Designing a minibinder against a pentapeptide repeat-containing protein

The target is a pentapeptide repeat-containing protein with this sequence: MITIFFETGEELDLPLDNFAKSNLSGLELHRAIFDGLDLSEADFTASNLRNASFNHALLGGAVMNSAALMNASFVDAIMKGVKLVDAMAAYADFSGADLSMASLKNADIGGSNFINSNLRDVNIDVARIDGAVFRGAIYNDRTIWPKGFIPENFGAIKG

The starting minibinder has this sequence: MSKRSRFYRRVVKRKVLKEPRRQGLSEEDLLEMGIDVDELIDQYDLDDDDNVTKETLIDTIVSILKSIGDVDEEALRKRLKAEFAFDPDIR

All structures and effects on binding here are computed predictions, presumably reasonable guesses but not measurements.

Q: Is the Glu83Asp mutant a stronger or weaker binder than the starting design?

A: Weaker, by prediction. Glu83, in the binder's fifth helix, rests against target Tyr91 and hydrogen bonds through its backbone to target Asn71. Aspartate keeps the charge and the bond but, being one carbon shorter, no longer reaches Tyr91. Binder Arg14 also loses its bond to the backbone of target Asn51. Reach seems to matter at position 83, and the starting design remains the current lead.

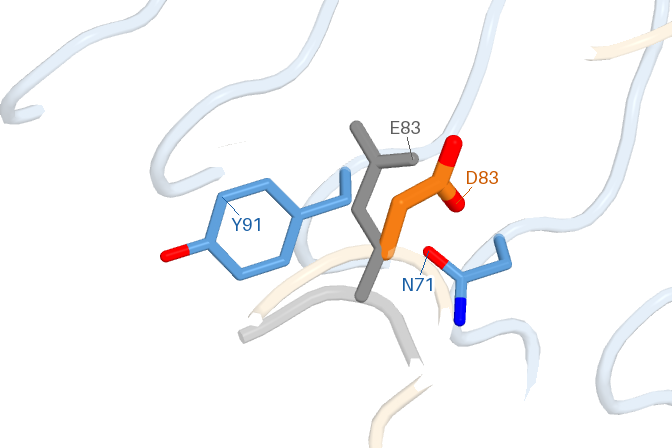
Glu83Asp beside target Asn71 and Tyr91, with the old side chain gray, the new one orange and target residues blue. Throughout, dashed lines are the polar contacts of just the one model drawn; the text follows the consensus of the predictions, so the two can differ.

Q: How does Arg14Lys/Gln23Ala/Phe86Tyr alter the way the binder recognises the target?

A: Predicted recognition is essentially unchanged, so the current lead stays. Like the arginine, Lys14 forms a salt bridge with target Glu7 and bonds to the backbone of target Asn51, though its charge lies near target Arg31. Position 23 still only grazes the target, and Tyr86 lies against target Met70 and Tyr91 as phenylalanine does. The substitutions could each be neutral, or could cancel out.

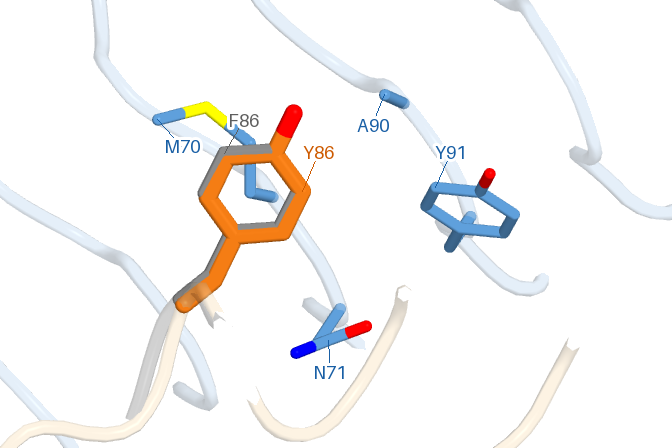
Phe86Tyr with target Met70, Asn71, Ala90 and Tyr91.

Q: True or false: the Arg10Asn/Asp87Tyr/Asp89Glu mutant binds the target less tightly than the current lead does.

A: True, it is predicted to bind far less tightly. In the current lead, Arg10 bonds to the backbone of target Glu7, loop residues Asp87 and Asp89 both pair with target Arg31, and Asp89 also bonds to target His30. The mutant cannot be placed reliably, so its contacts are unknown. Disturbing the acidic pair is a plausible cause, but is not tested alone.

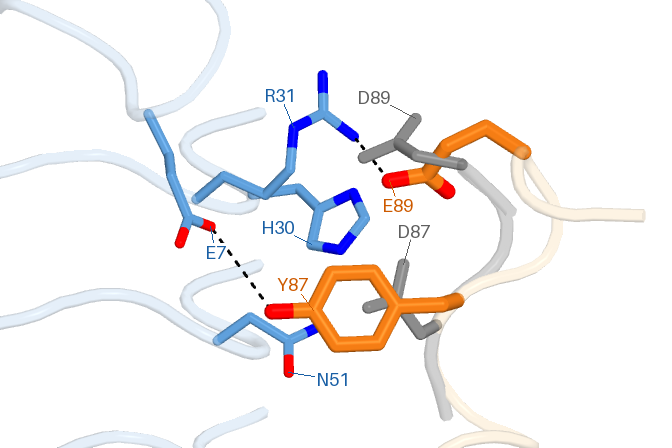
Asp87Tyr and Asp89Glu with target Glu7, His30, Arg31 and Asn51.

Q: Is Val11Lys/Arg22Tyr/Phe86Gln a gain or a loss for binding, in your view?

A: Seemingly a large loss, with no convincing complex predicted. In the current lead, Val11 just brushes target Arg31, Arg22 bonds to the backbone of target Gly111 and leans on target Val133, and Phe86 covers target Met70 and Tyr91. Polar glutamine is probably a poor substitute for that ring, although either of the other substitutions could be responsible.

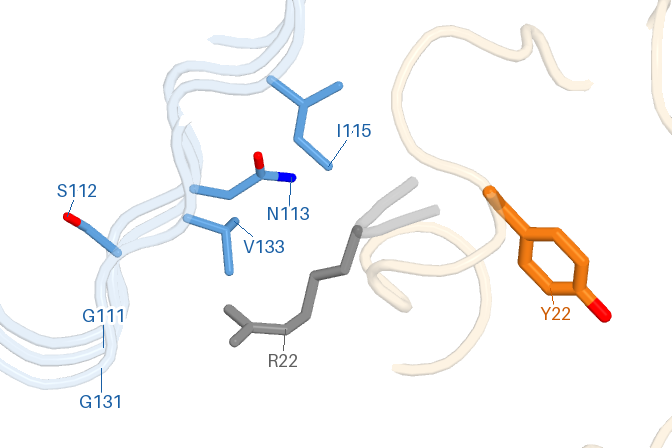
Arg22Tyr laid onto the earlier design's pose, near target Gly111, Asn113 and Val133.

Q: Phe86Tyr on its own: keep or toss, binding-wise?

A: Keep; predicted binding improves, and this mutant becomes the current lead. Tyrosine preserves the ring's packing against target Met70 and Tyr91 and the backbone bond to target Asn51, while binder Lys3 newly touches target Gly9. The added hydroxyl has no evident partner, so the contacts do not fully explain the gain. In hindsight, Arg14Lys, Gln23Ala or both probably offset this benefit earlier.

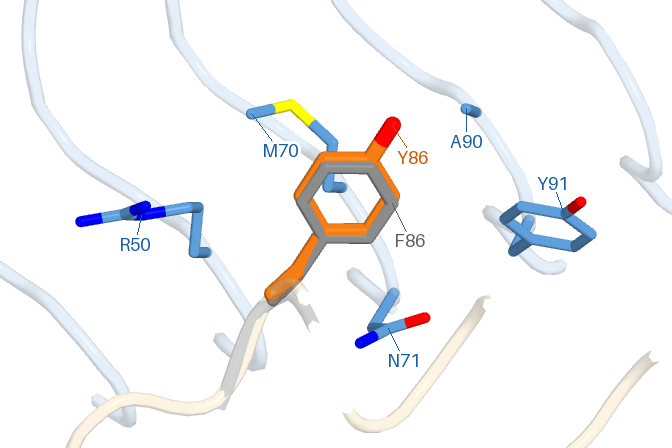
Phe86Tyr with target Arg50, Met70, Asn71, Ala90 and Tyr91.

Q: What does Gln23Met/Glu83Gln/Pro88Asp do to the binder's affinity for the target?

A: It lowers predicted affinity sharply. In the current lead, the backbones of Gln23 and Glu83 bond to target Arg135 and Asn71 respectively, Glu83 touches target Tyr91, and Pro88 sits against target His30. The mutant has no trustworthy bound arrangement to compare with this, so we cannot tell from it which substitution does the harm.

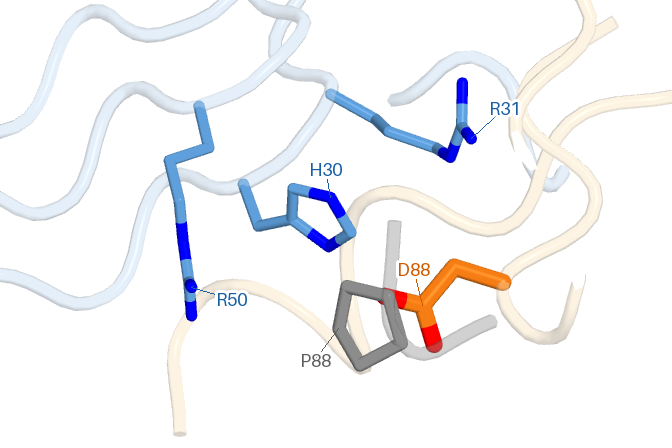
Pro88Asp laid onto the earlier design's pose, near target His30, Arg31 and Arg50.

Q: Is the Arg14Gln mutant a stronger or weaker binder than the current lead?

A: Weaker, as modelled. Arg14, in the binder's first helix, forms a salt bridge with target Glu7 and bonds to the backbones of target Asn51 and Asn71. Glutamine avoids the like charge of target Arg31 but makes only a hydrogen bond to Glu7. Binder Lys3 also leaves target Gly9, and binder Arg10 loses its bond to the Glu7 backbone. These losses apparently outweigh any relief from repulsion.

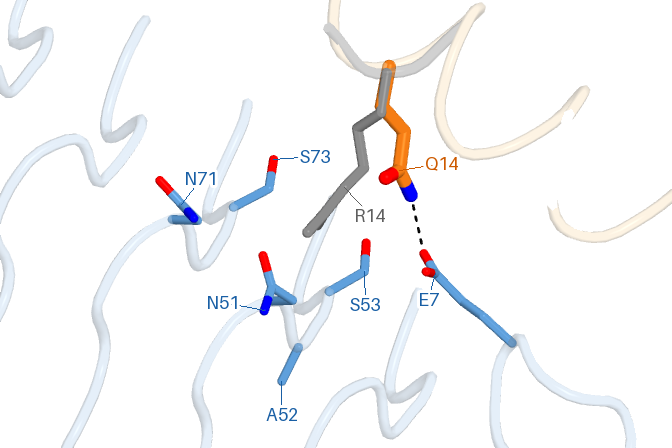
Arg14Gln among target residues including Glu7, Asn51 and Asn71.

Q: How does Met33Gln/Glu83Gln/Pro88Asp alter the way the binder recognises the target?

A: Predicted recognition improves greatly, and all three substitutions join Tyr86 in the current lead. Asp88 trades proline's contact with target His30 for a salt bridge with target Arg50, and neighbouring Asp87 gains a bond to target Asn51. Gln83, as long as glutamate, keeps the same contacts, while position 33 in the second helix has no lasting contact before or after. Binder Lys3 and Arg79 let go of target Gly9 and Tyr91.

The new salt bridge is an attractive explanation, though it is not isolated. Notice that the same substitutions at 83 and 88 fare badly with Gln23Met in place of Met33Gln. Perhaps Met23 is harmful, or Gln33 helps indirectly.

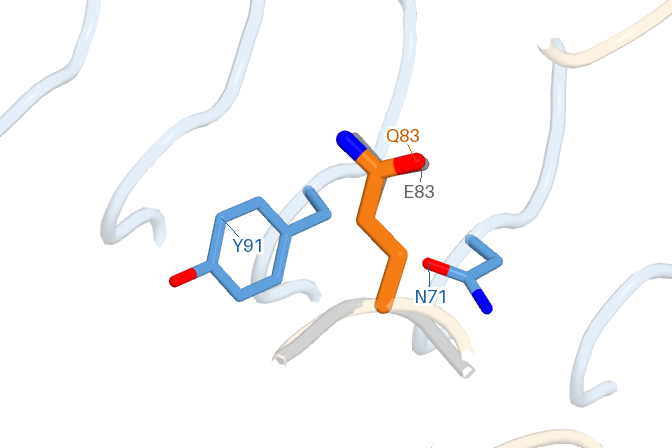
Glu83Gln with target Asn71 and Tyr91.

Q: True or false: the Arg10Met/Lys18Leu/Gln83Ile mutant binds less tightly than the current lead does.

A: True, and the predicted drop is large. Met10 still touches target Glu7, and Ile83 retains glutamine's contacts. Leucine's side chain, however, cannot make Lys18's hydrogen bond to the backbone of target Tyr91, and instead puts hydrocarbon against the target's charged Asp93. Binder Arg21 and Asp87 also lose bonds to target Asn113 and Asn51. The cost may lie in these missing polar contacts.

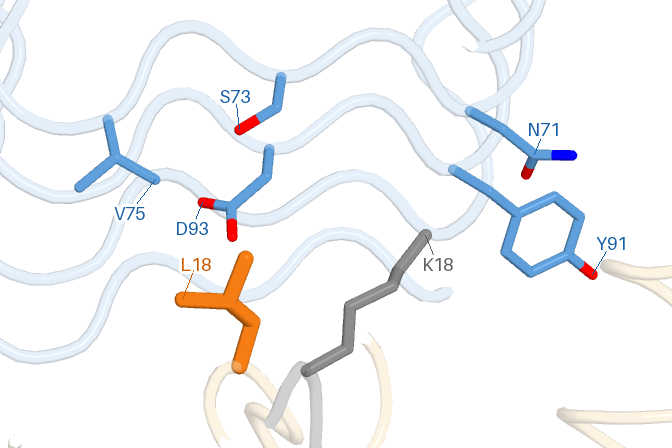
Lys18Leu among target residues including Val75, Tyr91 and Asp93.

Q: Would you call Arg10Asn a gain or a loss for binding?

A: Seemingly neither; the prediction is a wash, and Arg10 stays. Both side chains rest against target Glu7, so position 10 appears not to need a positive charge. That shifts suspicion for the earlier Arg10Asn/Asp87Tyr/Asp89Glu result toward the loop substitutions, although the background has since changed.

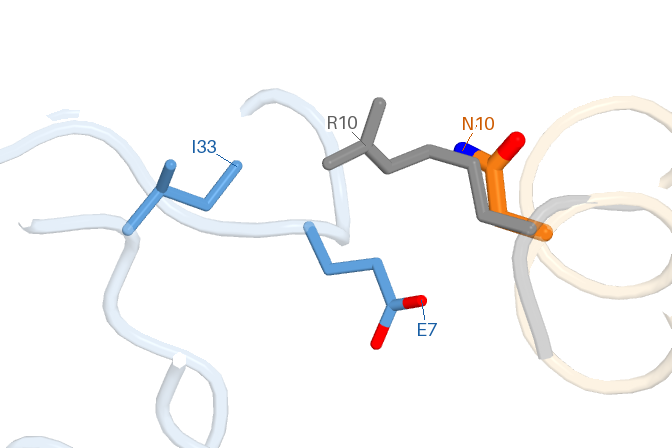
Arg10Asn with target Glu7 and Ile33.

Q: Val11Arg/Arg14Glu/Tyr86Trp: keep or toss, binding-wise?

A: Toss; computed binding worsens greatly. Glu14 gives up arginine's links to target Glu7 and Asn51, and Arg11 takes over both partners from a position where valine hardly makes contact. Trp86 keeps tyrosine's contacts and adds a backbone bond to target Arg50. Other contacts form too, but binder Phe7 leaves target Thr8 and Arg31, and binder Arg10 leaves target Glu7. The first helix may be seated less well, so new contacts need not mean a better fit.

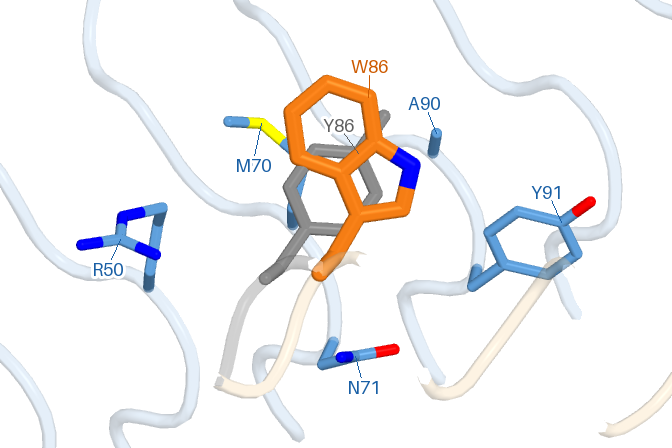
Tyr86Trp with target Arg50, Met70, Asn71, Ala90 and Tyr91.

Q: What does Arg14Tyr/Arg21His/Asp88Tyr do to the binder's affinity?

A: It lowers expected affinity a great deal. The original residues form salt bridges with target Glu7, Asp93 and Arg50 respectively. Tyr14 now only skims the surface, His21 bonds to target Asn113 but misses Asp93 and Val75, and Tyr88 meets Arg50 through packing and a hydrogen bond. Lost charge pairing is a likely cause, even though binder Arg10 picks up a salt bridge with Glu7.

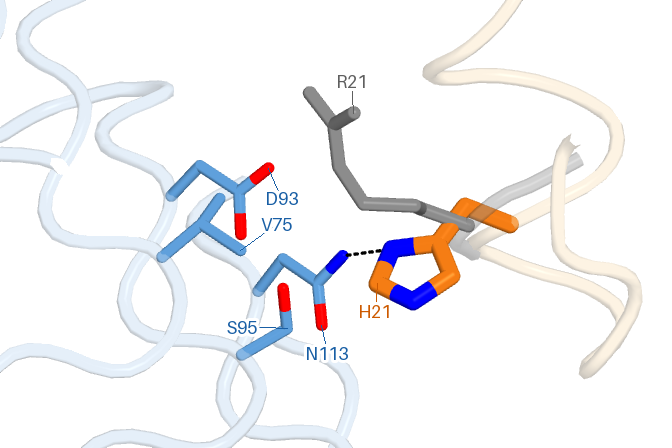
Arg21His with target Val75, Asp93, Ser95 and Asn113.

Q: Is the Arg14Asn mutant a stronger or weaker binder than the current lead?

A: Neither; it is predicted to be about on par, and Arg14 stays. Asparagine swaps the salt bridge with target Glu7 for a hydrogen bond, drops the bond to target Asn51 and removes a positive charge near target Arg31. Glutamine makes a similar trade in the earlier background yet does worse. The contacts at position 14 do not explain the difference, but its salt bridge seems dispensable here.

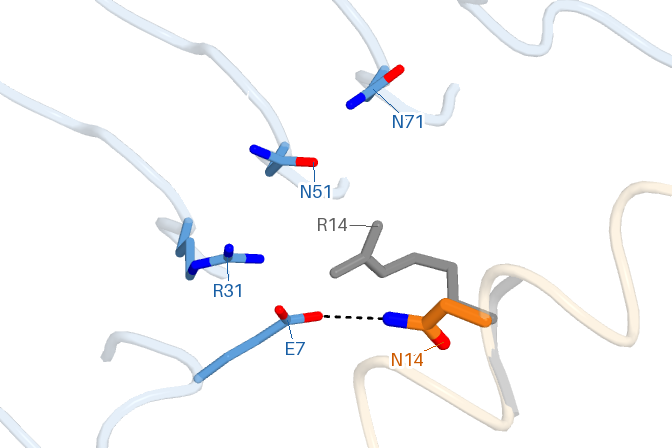
Arg14Asn with target Glu7, Arg31, Asn51 and Asn71.

Q: How does Arg21Gln/Tyr86Leu/Asp89Tyr alter recognition of the target?

A: Modelled recognition becomes much worse. Gln21 contacts target Ser95 instead of pairing with target Asp93. Leu86 holds on to target Met70 but loses Tyr91 and Asn51, and Tyr89 lies on target Thr8 instead of pairing with target Arg31. Binder Lys18 and Arg22 lose contacts as well. With so much of the interface disturbed, no single substitution can be blamed.

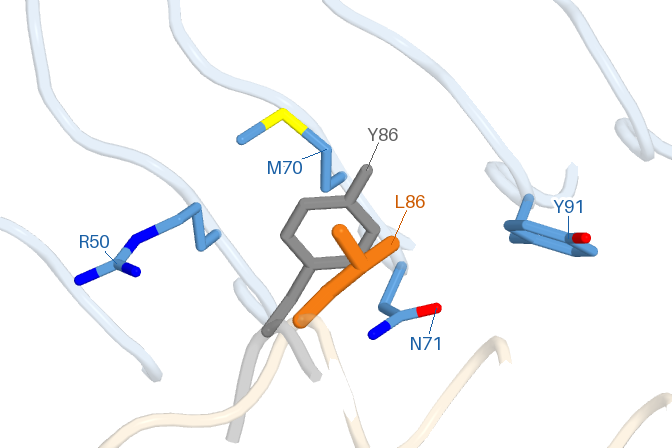
Tyr86Leu with target Arg50, Met70, Asn71 and Tyr91.

Q: True or false: the Gln23Lys/Val52Ile/Asp88Pro mutant binds less tightly than the current lead does.

A: True, by a wide predicted margin. Position 23 still only brushes target Ile115 and Arg135, and loop position 52 still has no stable contact. Pro88 rests against target His30 and Arg50 but cannot form aspartate's salt bridge. Binder Asp87 loses its bond to target Asn51, while binder Asp89 gains one to His30. This supports a role for Asp88, though the other substitutions may contribute, especially a lysine near the positive Arg135.

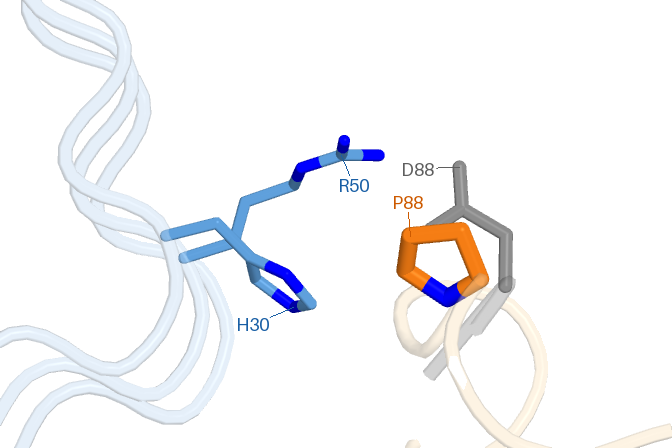
Asp88Pro with target His30 and Arg50.

Q: Is Phe7Pro/Tyr86Lys/Asp89Leu a gain or a loss for binding, in your view?

A: Seemingly a heavy loss, and the prediction finds no dependable placement. In the current lead, Phe7 lies across target Glu7, Thr8 and Arg31, Tyr86 covers target Met70 and Tyr91, and Asp89 pairs with Arg31. Removing both rings and the charge presumably weakens all these sites, and proline may also distort the first helix.

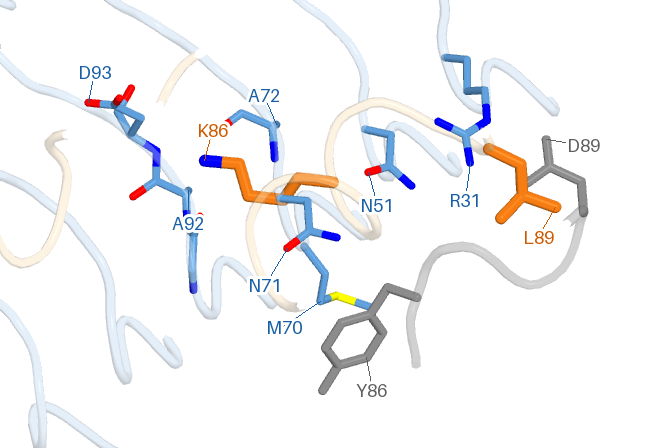
Tyr86Lys and Asp89Leu laid onto the earlier design's pose, near target Arg31, Met70 and Tyr91.

The best design overall carries Met33Gln/Glu83Gln/Phe86Tyr/Pro88Asp. It has a confidently modelled interface and is predicted to bind far better than the start.

Its sequence is: MSKRSRFYRRVVKRKVLKEPRRQGLSEEDLLEQGIDVDELIDQYDLDDDDNVTKETLIDTIVSILKSIGDVDEEALRKRLKAQFAYDDDIR

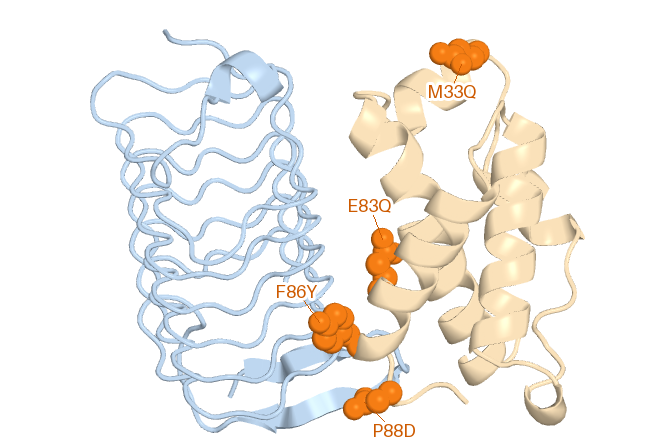
The final complex, with the target pale blue, the binder pale orange and side chains that differ from the start as orange spheres.

So what does this target want? The predictions favor an acidic binder loop, with Asp87 and Asp89 facing target Arg31 and Asp88 facing target Arg50. They favor tyrosine at 86 against target Met70 and Tyr91, the only gain traced to a single substitution, and a side chain at 83 long enough to reach Tyr91, such as glutamine.

Along the binder's first helix, the favored design keeps Phe7 against target Glu7, Thr8 and Arg31, Lys18 and Arg22 donating hydrogen bonds to the target backbone, and Arg21 paired with target Asp93. Positions 10 and 14 each tolerate asparagine.

The predictions argue against Asp83 and, in the background tested, Gln14. Less certainly, because those substitutions come in groups, they also argue against removing the loop's negative charges, losing the rings at 7 and 86, putting methionine or lysine at 23, or replacing the long basic side chains at 18, 21 and 22.